The binder covered a largely nonpolar stretch of an LCCL domain-containing protein from Agaricomycetes incertae sedis, running from a helical face to a neighbouring pocket lined by strands. All structures and binding outcomes described here were predicted by computer, and none was measured.

Target sequence: MALPATFTTLDISGKFQQNKSLSDDMDEILSLQGVGWVIRKALKAANGSLTIKHTTDANGVEQLVIETSVGGGVAGGTEAVPLDWQERAKADGPMGPTIGKGRKIAIADVTEAYLKEGWVVDANQGGVFNIVMKSDTAKTGKSWTNEQIWGIQEIDGVKRFVRRIHFVGSKGEKINARVVFDYLGSA

Starting binder, a 69-residue minibinder: DDDEEALLFFILLQLIIDALEKFIKNEEDPEEKELAKILLKIFKKARKKFLKKNPKGKDDFSKLLIYMT

A model of the two together, with the target as the first chain:
């Protein structure tokens, strides 16, 4: 499903589901992040949706509150992503200990070439979302990074919510990937 | 690995529930549809019990969906 014509990055609240035919395979990135073979195969077969609530707190700090929906009206888990560019450690997750941060930035300020490509200017008038996650090297001895830009691109003439990913593995592996979403409706 | 097994089991429950919901939506035979609805209720109850006992599996699944799909 296409985004509504009025949808912009000023408010990305909505419900989304990965469009697997338009998206790259994340298997190698997941493997390099330490997710086991069995779980990767199960994930490839699984379906789920995201509900994003794009909010601003009383201090003016934007955040993304993201819930999974697992069908039948059952909420999955919830993740809050403050857009304040402050590193926060996550000690106990499926990719081991990690450190994450997020911000909203102008397209012009994106420096990685793959992450800078393809953003529709008018639809991204609120900026794009820079979401970074890395291994917690002190706890893991690993040094991978997963840098993402989330925003709106036109794919085959259709505006869609998209994430572009630039991954650097612990041994210097460089992998670019694109994940494209269908719009399912209002949050 | 208990964390990995919990995550796998949660994902498998989700796959079963998704498949039953899809079958119910597309099935025209009322007896087959009703049987599938009964099975769906059973697996949703199993998921609810599993999540009560293993909340980490749900959290891990959410992180993978949010950042990696």
């Amino acid at each position: 499903m296409a985004l509504p014509a009025t949808f912009t990055t000023l408010d990305i609240s909505g419900k989304f589901q990965q469009n697997k035919s338009l998206s790259d395979d994340m298997d190698e990135i997941l493997s390099l992040q330490g997710v086991g073979w069995v779980i990767r195969k199960a994930l490839k077969a699984a379906n789920g949706s995201l509900t994003i609530k794009h909010t601003t707190d009383a201090n003016g700090v934007e955040q993304l509150v993201i819930e999974t929906s697992v069908g039948g009206g059952v909420a999955g888990g919830t993740e809050a992503v403050p857009l304040d560019w402050q590193e926060r450690a996550k000690a106990d997750g499926p990719m081991g200990p990690t450190i994450g941060k997020g911000r909203k930035i102008a397209i012009a300020d994106v420096t990685e070439a793959y992450l800078k490509e393809g953003w529709v200017v008018d639809a991204n008038q609120g900026g794009v979302f820079n979401i970074v996650m890395k291994s917690d090297t002190a706890k893991t001895g690993k040094s991978w990074t997963n840098e993402q830009i989330w925003g709106i691109q036109e794919i085959d003439g259709v505006k869609r919510f998209v994430r572009r990913i630039h991954f650097v593995g612990s041994k210097g592996e460089k992998i670019n990937a694109r994940v494209v979403f269908d719009y399912l409706g209002s949050a | 690995d208990d964390d990995e097994e919990a995550l796998l089991f949660f994902i498998l429950l989700q796959l079963i529930i998704d498949a039953l919901e899809k079958f119910i939506k597309n099935e025209e035979d009322p007896e087959e549809k009703e049987l599938a609805k009964i099975l769906l209720k059973i697996f949703k109850k199993a998921r609810k019990k599993f999540l009560k006992k293993n909340p980490k599996g749900k959290d891990d699944f959410s992180k993978l969906l949010i950042y990696m799909t």

The binder's first helix lay against target Val38, Ile39, Ala42 and Leu43, while its third helix reached past target Pro94 into the pocket. Each step was compared with the baseline, the best design up to that point.

## Step 1: E4L/L7M/F10M

With E4L/L7M/F10M, predicted affinity fell sharply. Binder Glu4 and Leu7 had both rested on target Ile39, while Phe10 only grazed target Val70. The variant could not be placed with confidence, so its contacts offered no explanation.

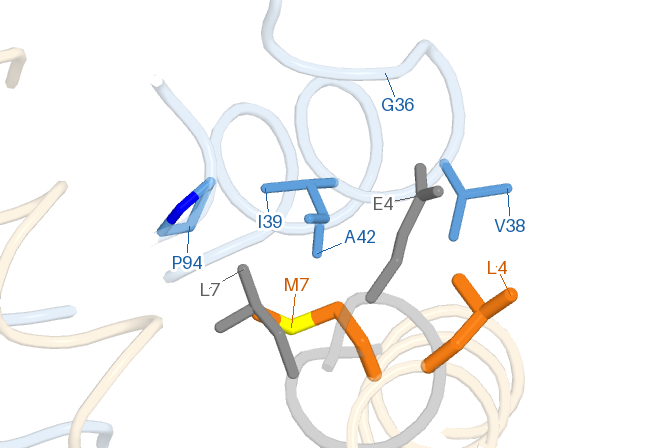
L7M and E4L near target Val38 and Ile39, with old side chains gray, new ones orange and target residues blue. The close-ups each come from a single predicted structure, whose polar contacts are dashed; the text follows the consensus of the predictions, so the two can differ.

## Step 2: E4Q/L7R

The predicted effect of E4Q/L7R was strongly negative, again without a reliable pose. Arginine is a poor substitute for leucine against a nonpolar neighbour such as target Ile39, though its effect could not be separated from that of Gln4.

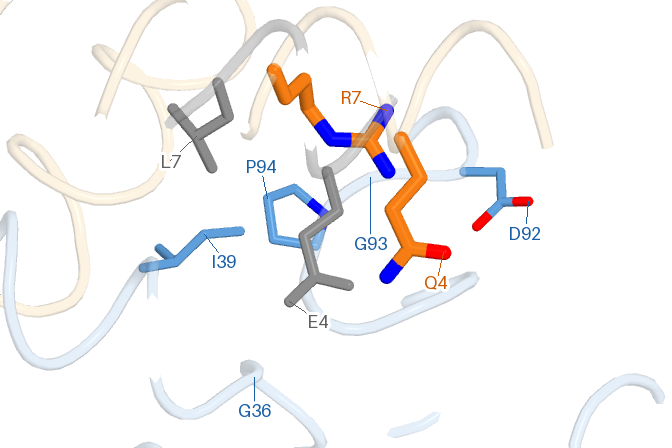
L7R and E4Q beside target Ile39 and Pro94.

## Step 3: Q14W/L64M/L65K

Q14W/L64M/L65K lowered predicted affinity steeply and left the binding mode uncertain. Binder Gln14 had hydrogen-bonded to the backbone of target Val70, Leu64 had touched target Leu43 and Pro94, and Leu65 target Gly48 and Thr68. Added bulk or charge at these sites may have been hard to accommodate.

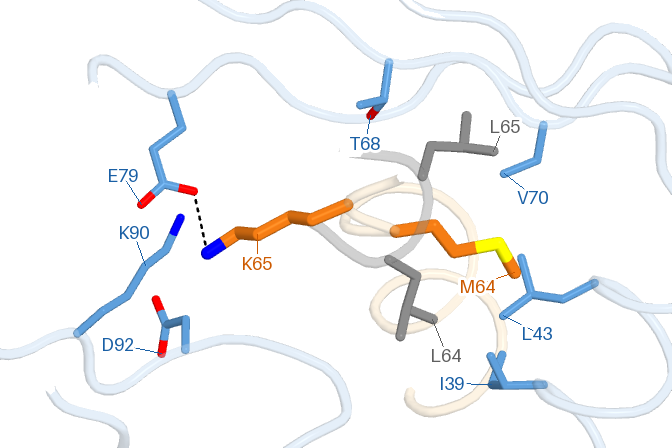
L64M and L65K with target Leu43, Thr68 and Val70.

## Step 4: S62H/T69M

Predicted affinity rose with S62H/T69M, which became the baseline. Like the serine, binder His62 hydrogen-bonded to target Thr68 and the Gly77 backbone, but it also bonded to the Thr78 backbone and spread its ring along the strand. Where binder Thr69 had made only glancing contact, methionine reached target Leu43 and Ala46. Either larger side chain could have helped by filling unused space.

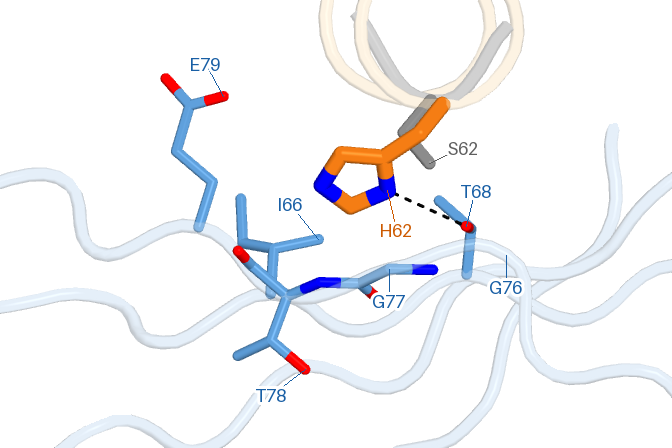
S62H beside target Thr68, Gly77 and Thr78.

## Step 5: E21D/M69F

E21D/M69F left predicted affinity essentially unchanged and was not kept. Binder Phe69 retained target Leu43, exchanged Ala46 for Met26 and Leu30, and made a backbone hydrogen bond to target Arg163. Binder position 21 went from marginal contact to none that persisted. The pocket seemed to accept either large nonpolar residue.

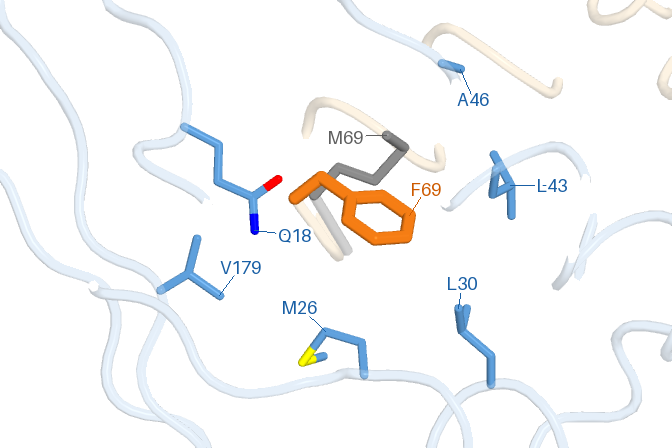
M69F among target Met26, Leu30 and Leu43.

## Step 6: L8A/F61P/L64Q

For L8A/F61P/L64Q the predicted effect was negative. The pose shifted, binder Ala8 lost target Val38, and Pro61 gave up the phenylalanine's hold on target Leu43, Ala46 and Val70. Binder Gln64 left Leu43 too, and hydrogen-bonded to the backbone of target Ala91, Met95 and Gly96. Those bonds apparently did not repay the lost nonpolar packing.

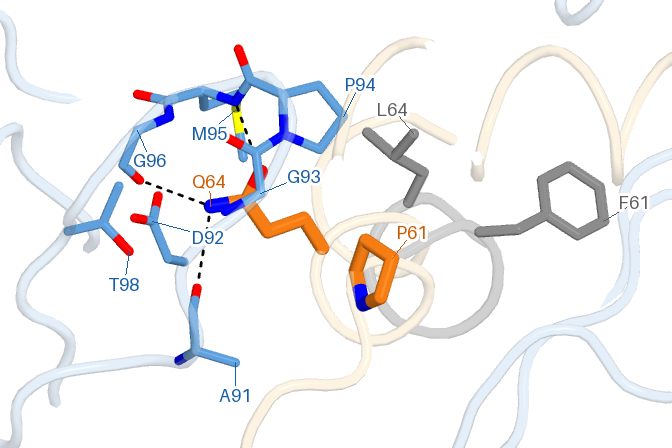
L64Q and F61P near target Pro94 and Met95, with the old binder laid onto the new pose.

## Step 7: D3E/L65K

D3E/L65K reduced predicted affinity. Binder Glu3 escaped the aspartate's like-charge approach to target Asp92. Binder Lys65 kept the leucine's contacts with target Gly48 and Thr68 and added a hydrogen bond to the Ser69 backbone. Both changes looked benign, but partly burying a charge may have been costly.

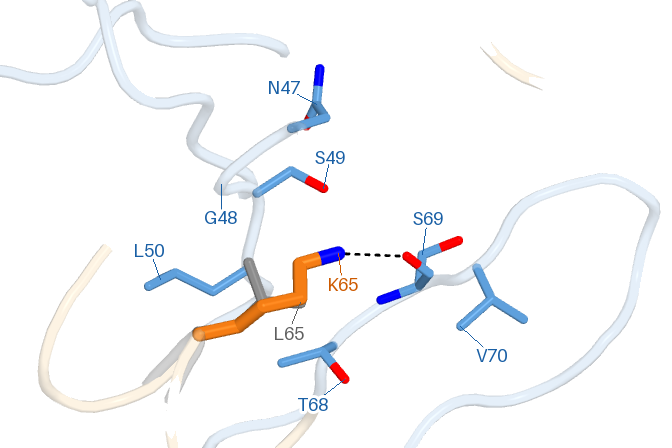
L65K beside target Gly48, Thr68 and Ser69.

## Step 8: K58R/K63D/I66M

K58R/K63D/I66M raised predicted affinity greatly and became the baseline. Binder Lys63 had simply lain on target Pro94; aspartate kept that contact and formed a salt bridge with target Lys90, despite sitting near target Glu79. Binder Arg58 touched target Gly76 as the lysine had. Binder Met66 retained target Ile66 and the backbone bond to Arg163, but lost Thr68 and Glu79. The salt bridge was a plausible source of the gain, though it was not tested alone.

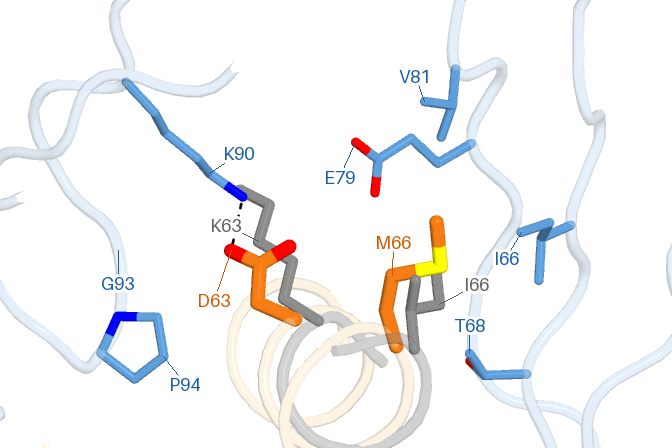
I66M and K63D with target Ile66, Glu79 and Lys90.

## Step 9: Q14S/F61T

Predicted affinity fell with Q14S/F61T. Binder Gln14, by now packed on target Val74 and hydrogen-bonded to the Ala75 backbone, gave way to a serine that scarcely reached the target. Binder Thr61 kept target Val70 but lost Leu43. Shortening both side chains probably loosened the fit.

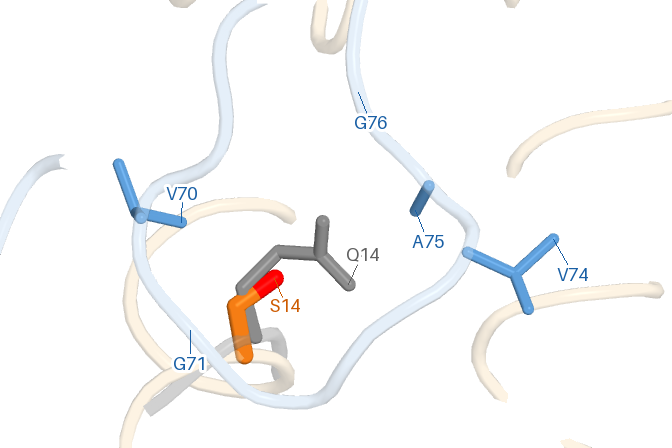
Q14S near target Val70, Val74 and Ala75.

## Step 10: Q14S/L15I/M68A

The predicted effect of Q14S/L15I/M68A was positive, and this became the baseline. Binder Ser14 now touched target Val70 and Val74, while binder Arg47 took over the bond to the target's Ala75 backbone. Binder Ile15 covered target Ala45 and Ala46, as leucine had. Binder Ala68 shed the methionine's packing on target Met26, Ile29, Leu30 and Gln33, keeping Met95 and making a backbone hydrogen bond to Gln33.

Relief of crowding was one possible reason, but the contacts did not establish it. Serine's acceptance here suggested that F61T had been the likelier liability in step 9.

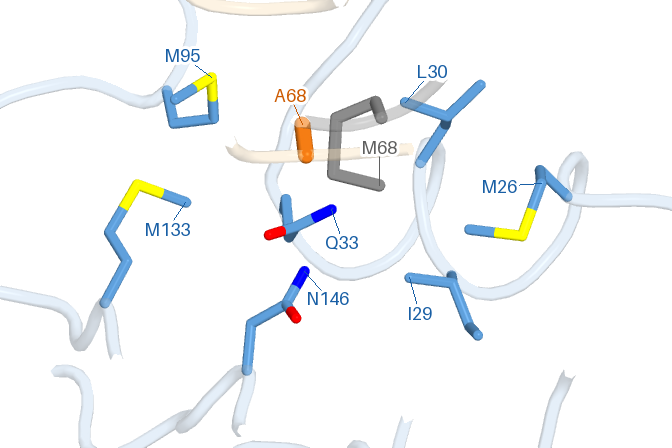
M68A with target Met26, Leu30, Gln33 and Met95.

## Step 11: L39Q/F61T/Y67Q

L39Q/F61T/Y67Q brought a large fall in predicted affinity. Binder Thr61 lost the phenylalanine's packing on target Leu43, Ser69 and Val70. Binder Tyr67 had hydrogen-bonded to target Glu79 and lain against Ile131 and Met133; glutamine kept Met133 but turned toward Gln33, Met95 and Asn146. Binder position 39 had no lasting target contact in either form. Removing two aromatic anchors was the likeliest cause.

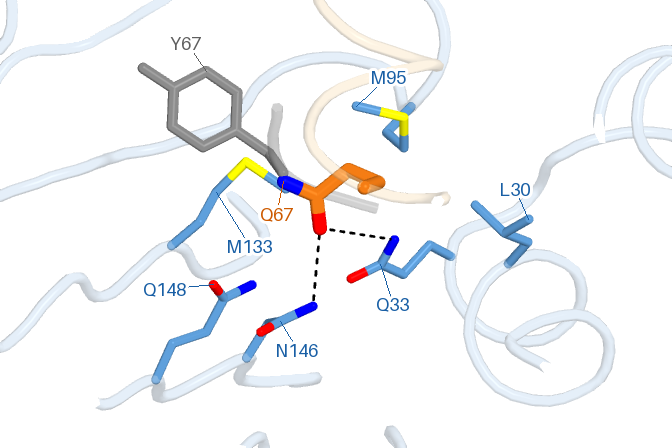
Y67Q near target Gln33, Met133 and Asn146, with the old binder laid onto the new pose.

## Step 12: L7M/L8F/K22N

With L7M/L8F/K22N, the predicted effect was strongly negative. Binder Met7 kept target Ile39 and added Pro94, Phe8 kept target Val38 but traded Ile39 for Ala42, and position 22 lost its slight contact. Binder Phe61 also came away from target Leu43 and Ser69, so reshaping the first helix's face may have disturbed packing further along.

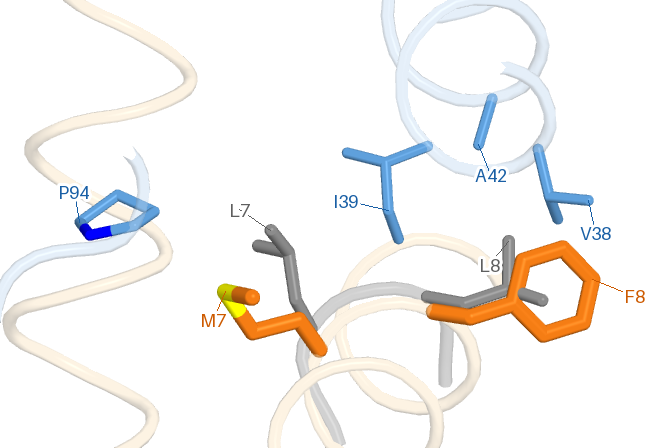
L8F and L7M against target Val38, Ile39 and Ala42.

## Step 13: L7Y/E21R/M66I

Predicted affinity dropped steeply for L7Y/E21R/M66I, and no dependable pose emerged. Binder Leu7 had lain on target Ile39 and Met66 on target Ile66 and Thr68, while Glu21 was peripheral. Earlier baselines had accommodated isoleucine at 66, which made the bulky Tyr7 a reasonable but unproven suspect.

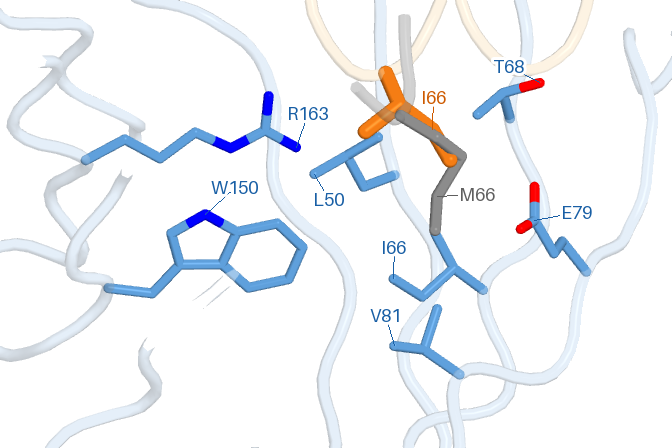
M66I among target Leu50, Ile66 and Thr68.

## Step 14: E4K/F10Y

E4K/F10Y had a negative predicted effect. Binder Lys4 only brushed target Ile39, where glutamate had packed, and Tyr10 stayed as marginal as the phenylalanine. Binder Ile11 lost target Leu43, and Ser14 and Ile17 lost target Val74, suggesting that the first helix sat less snugly.

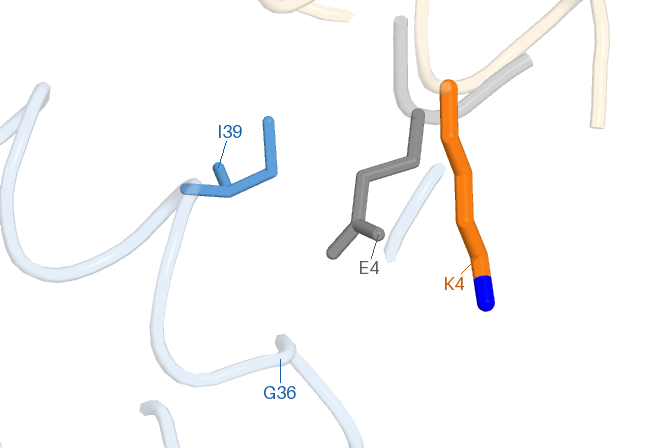
E4K beside target Gly36 and Ile39.

## Step 15: D18E/K22R/L65R

D18E/K22R/L65R cut predicted affinity severely. Binder Glu18 firmed up a contact with target Asn47, while Arg22 made no persistent contact. Binder Arg65 hydrogen-bonded to the Asn47 backbone and kept target Gly48 and Thr68, but lost the leucine's contact with target Leu50. As with lysine earlier, a charge seemed ill suited to this site.

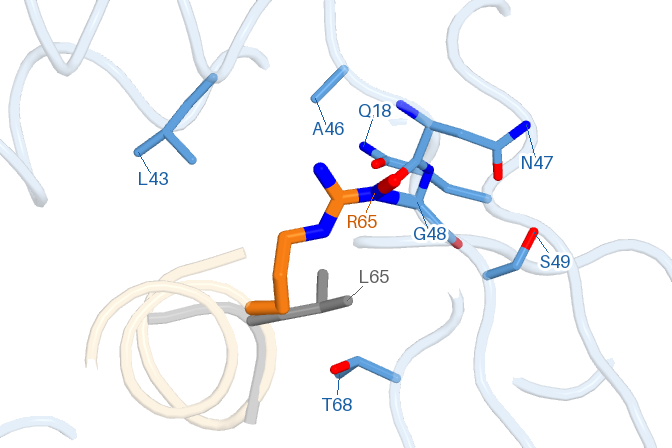
L65R near target Asn47, Gly48 and Thr68.

## Step 16: F61M/D63I

Predicted affinity declined with F61M/D63I. Binder Met61 preserved the contacts with target Leu43 and Val70 but not Ser69. Binder Ile63 stayed on target Pro94 but could not form the salt bridge to Lys90. This fitted a useful role for Asp63, although losing the aromatic ring may also have contributed.

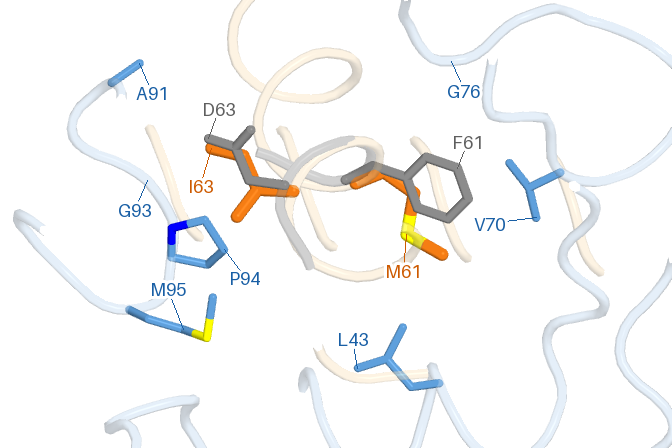
D63I and F61M with target Leu43, Val70 and Pro94.

## What the predictions favored

The best design was the baseline from step 10, carrying Q14S/L15I/K58R/S62H/K63D/I66M/M68A/T69M. Its predicted affinity was far above that of the starting binder, and its interface was modelled with confidence.

Final sequence: DDDEEALLFFILLSIIIDALEKFIKNEEDPEEKELAKILLKIFKKARKKFLKKNPKGRDDFHDLLMYAM

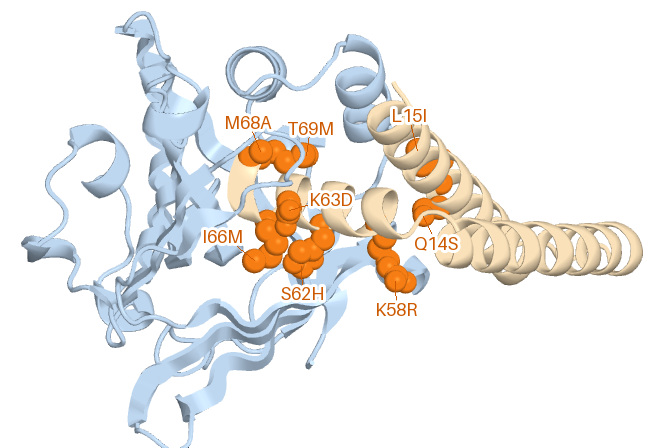
The final complex, with the target pale blue, the binder pale orange and the side chains that differ from the start as orange spheres.

Because substitutions came in groups, the preferences at single positions remain inferences. On the target's helical face, the predictions favored aliphatic side chains at binder positions 7, 8, 11 and 15, covering target Val38, Ile39, Ala42, Leu43, Ala45 and Ala46, with Glu4 retained beside them.

Around the pocket, they favored an aromatic ring at binder 61 across target Leu43 and Val70, leucines at 64 and 65, methionine at 66, and tyrosine at 67 against target Glu79, Ile131 and Met133. Alanine sufficed at binder 68, beside a large nonpolar residue at 69. The favored polar residues had specific partners: binder His62 with target Thr68 and the Gly77 backbone, and binder Asp63 with target Lys90.

The changes to avoid were replacing binder Leu7 or Phe61, putting a positive charge at 65, and trading nonpolar packing for extra hydrogen bonds. Every variant that did so had lower predicted affinity.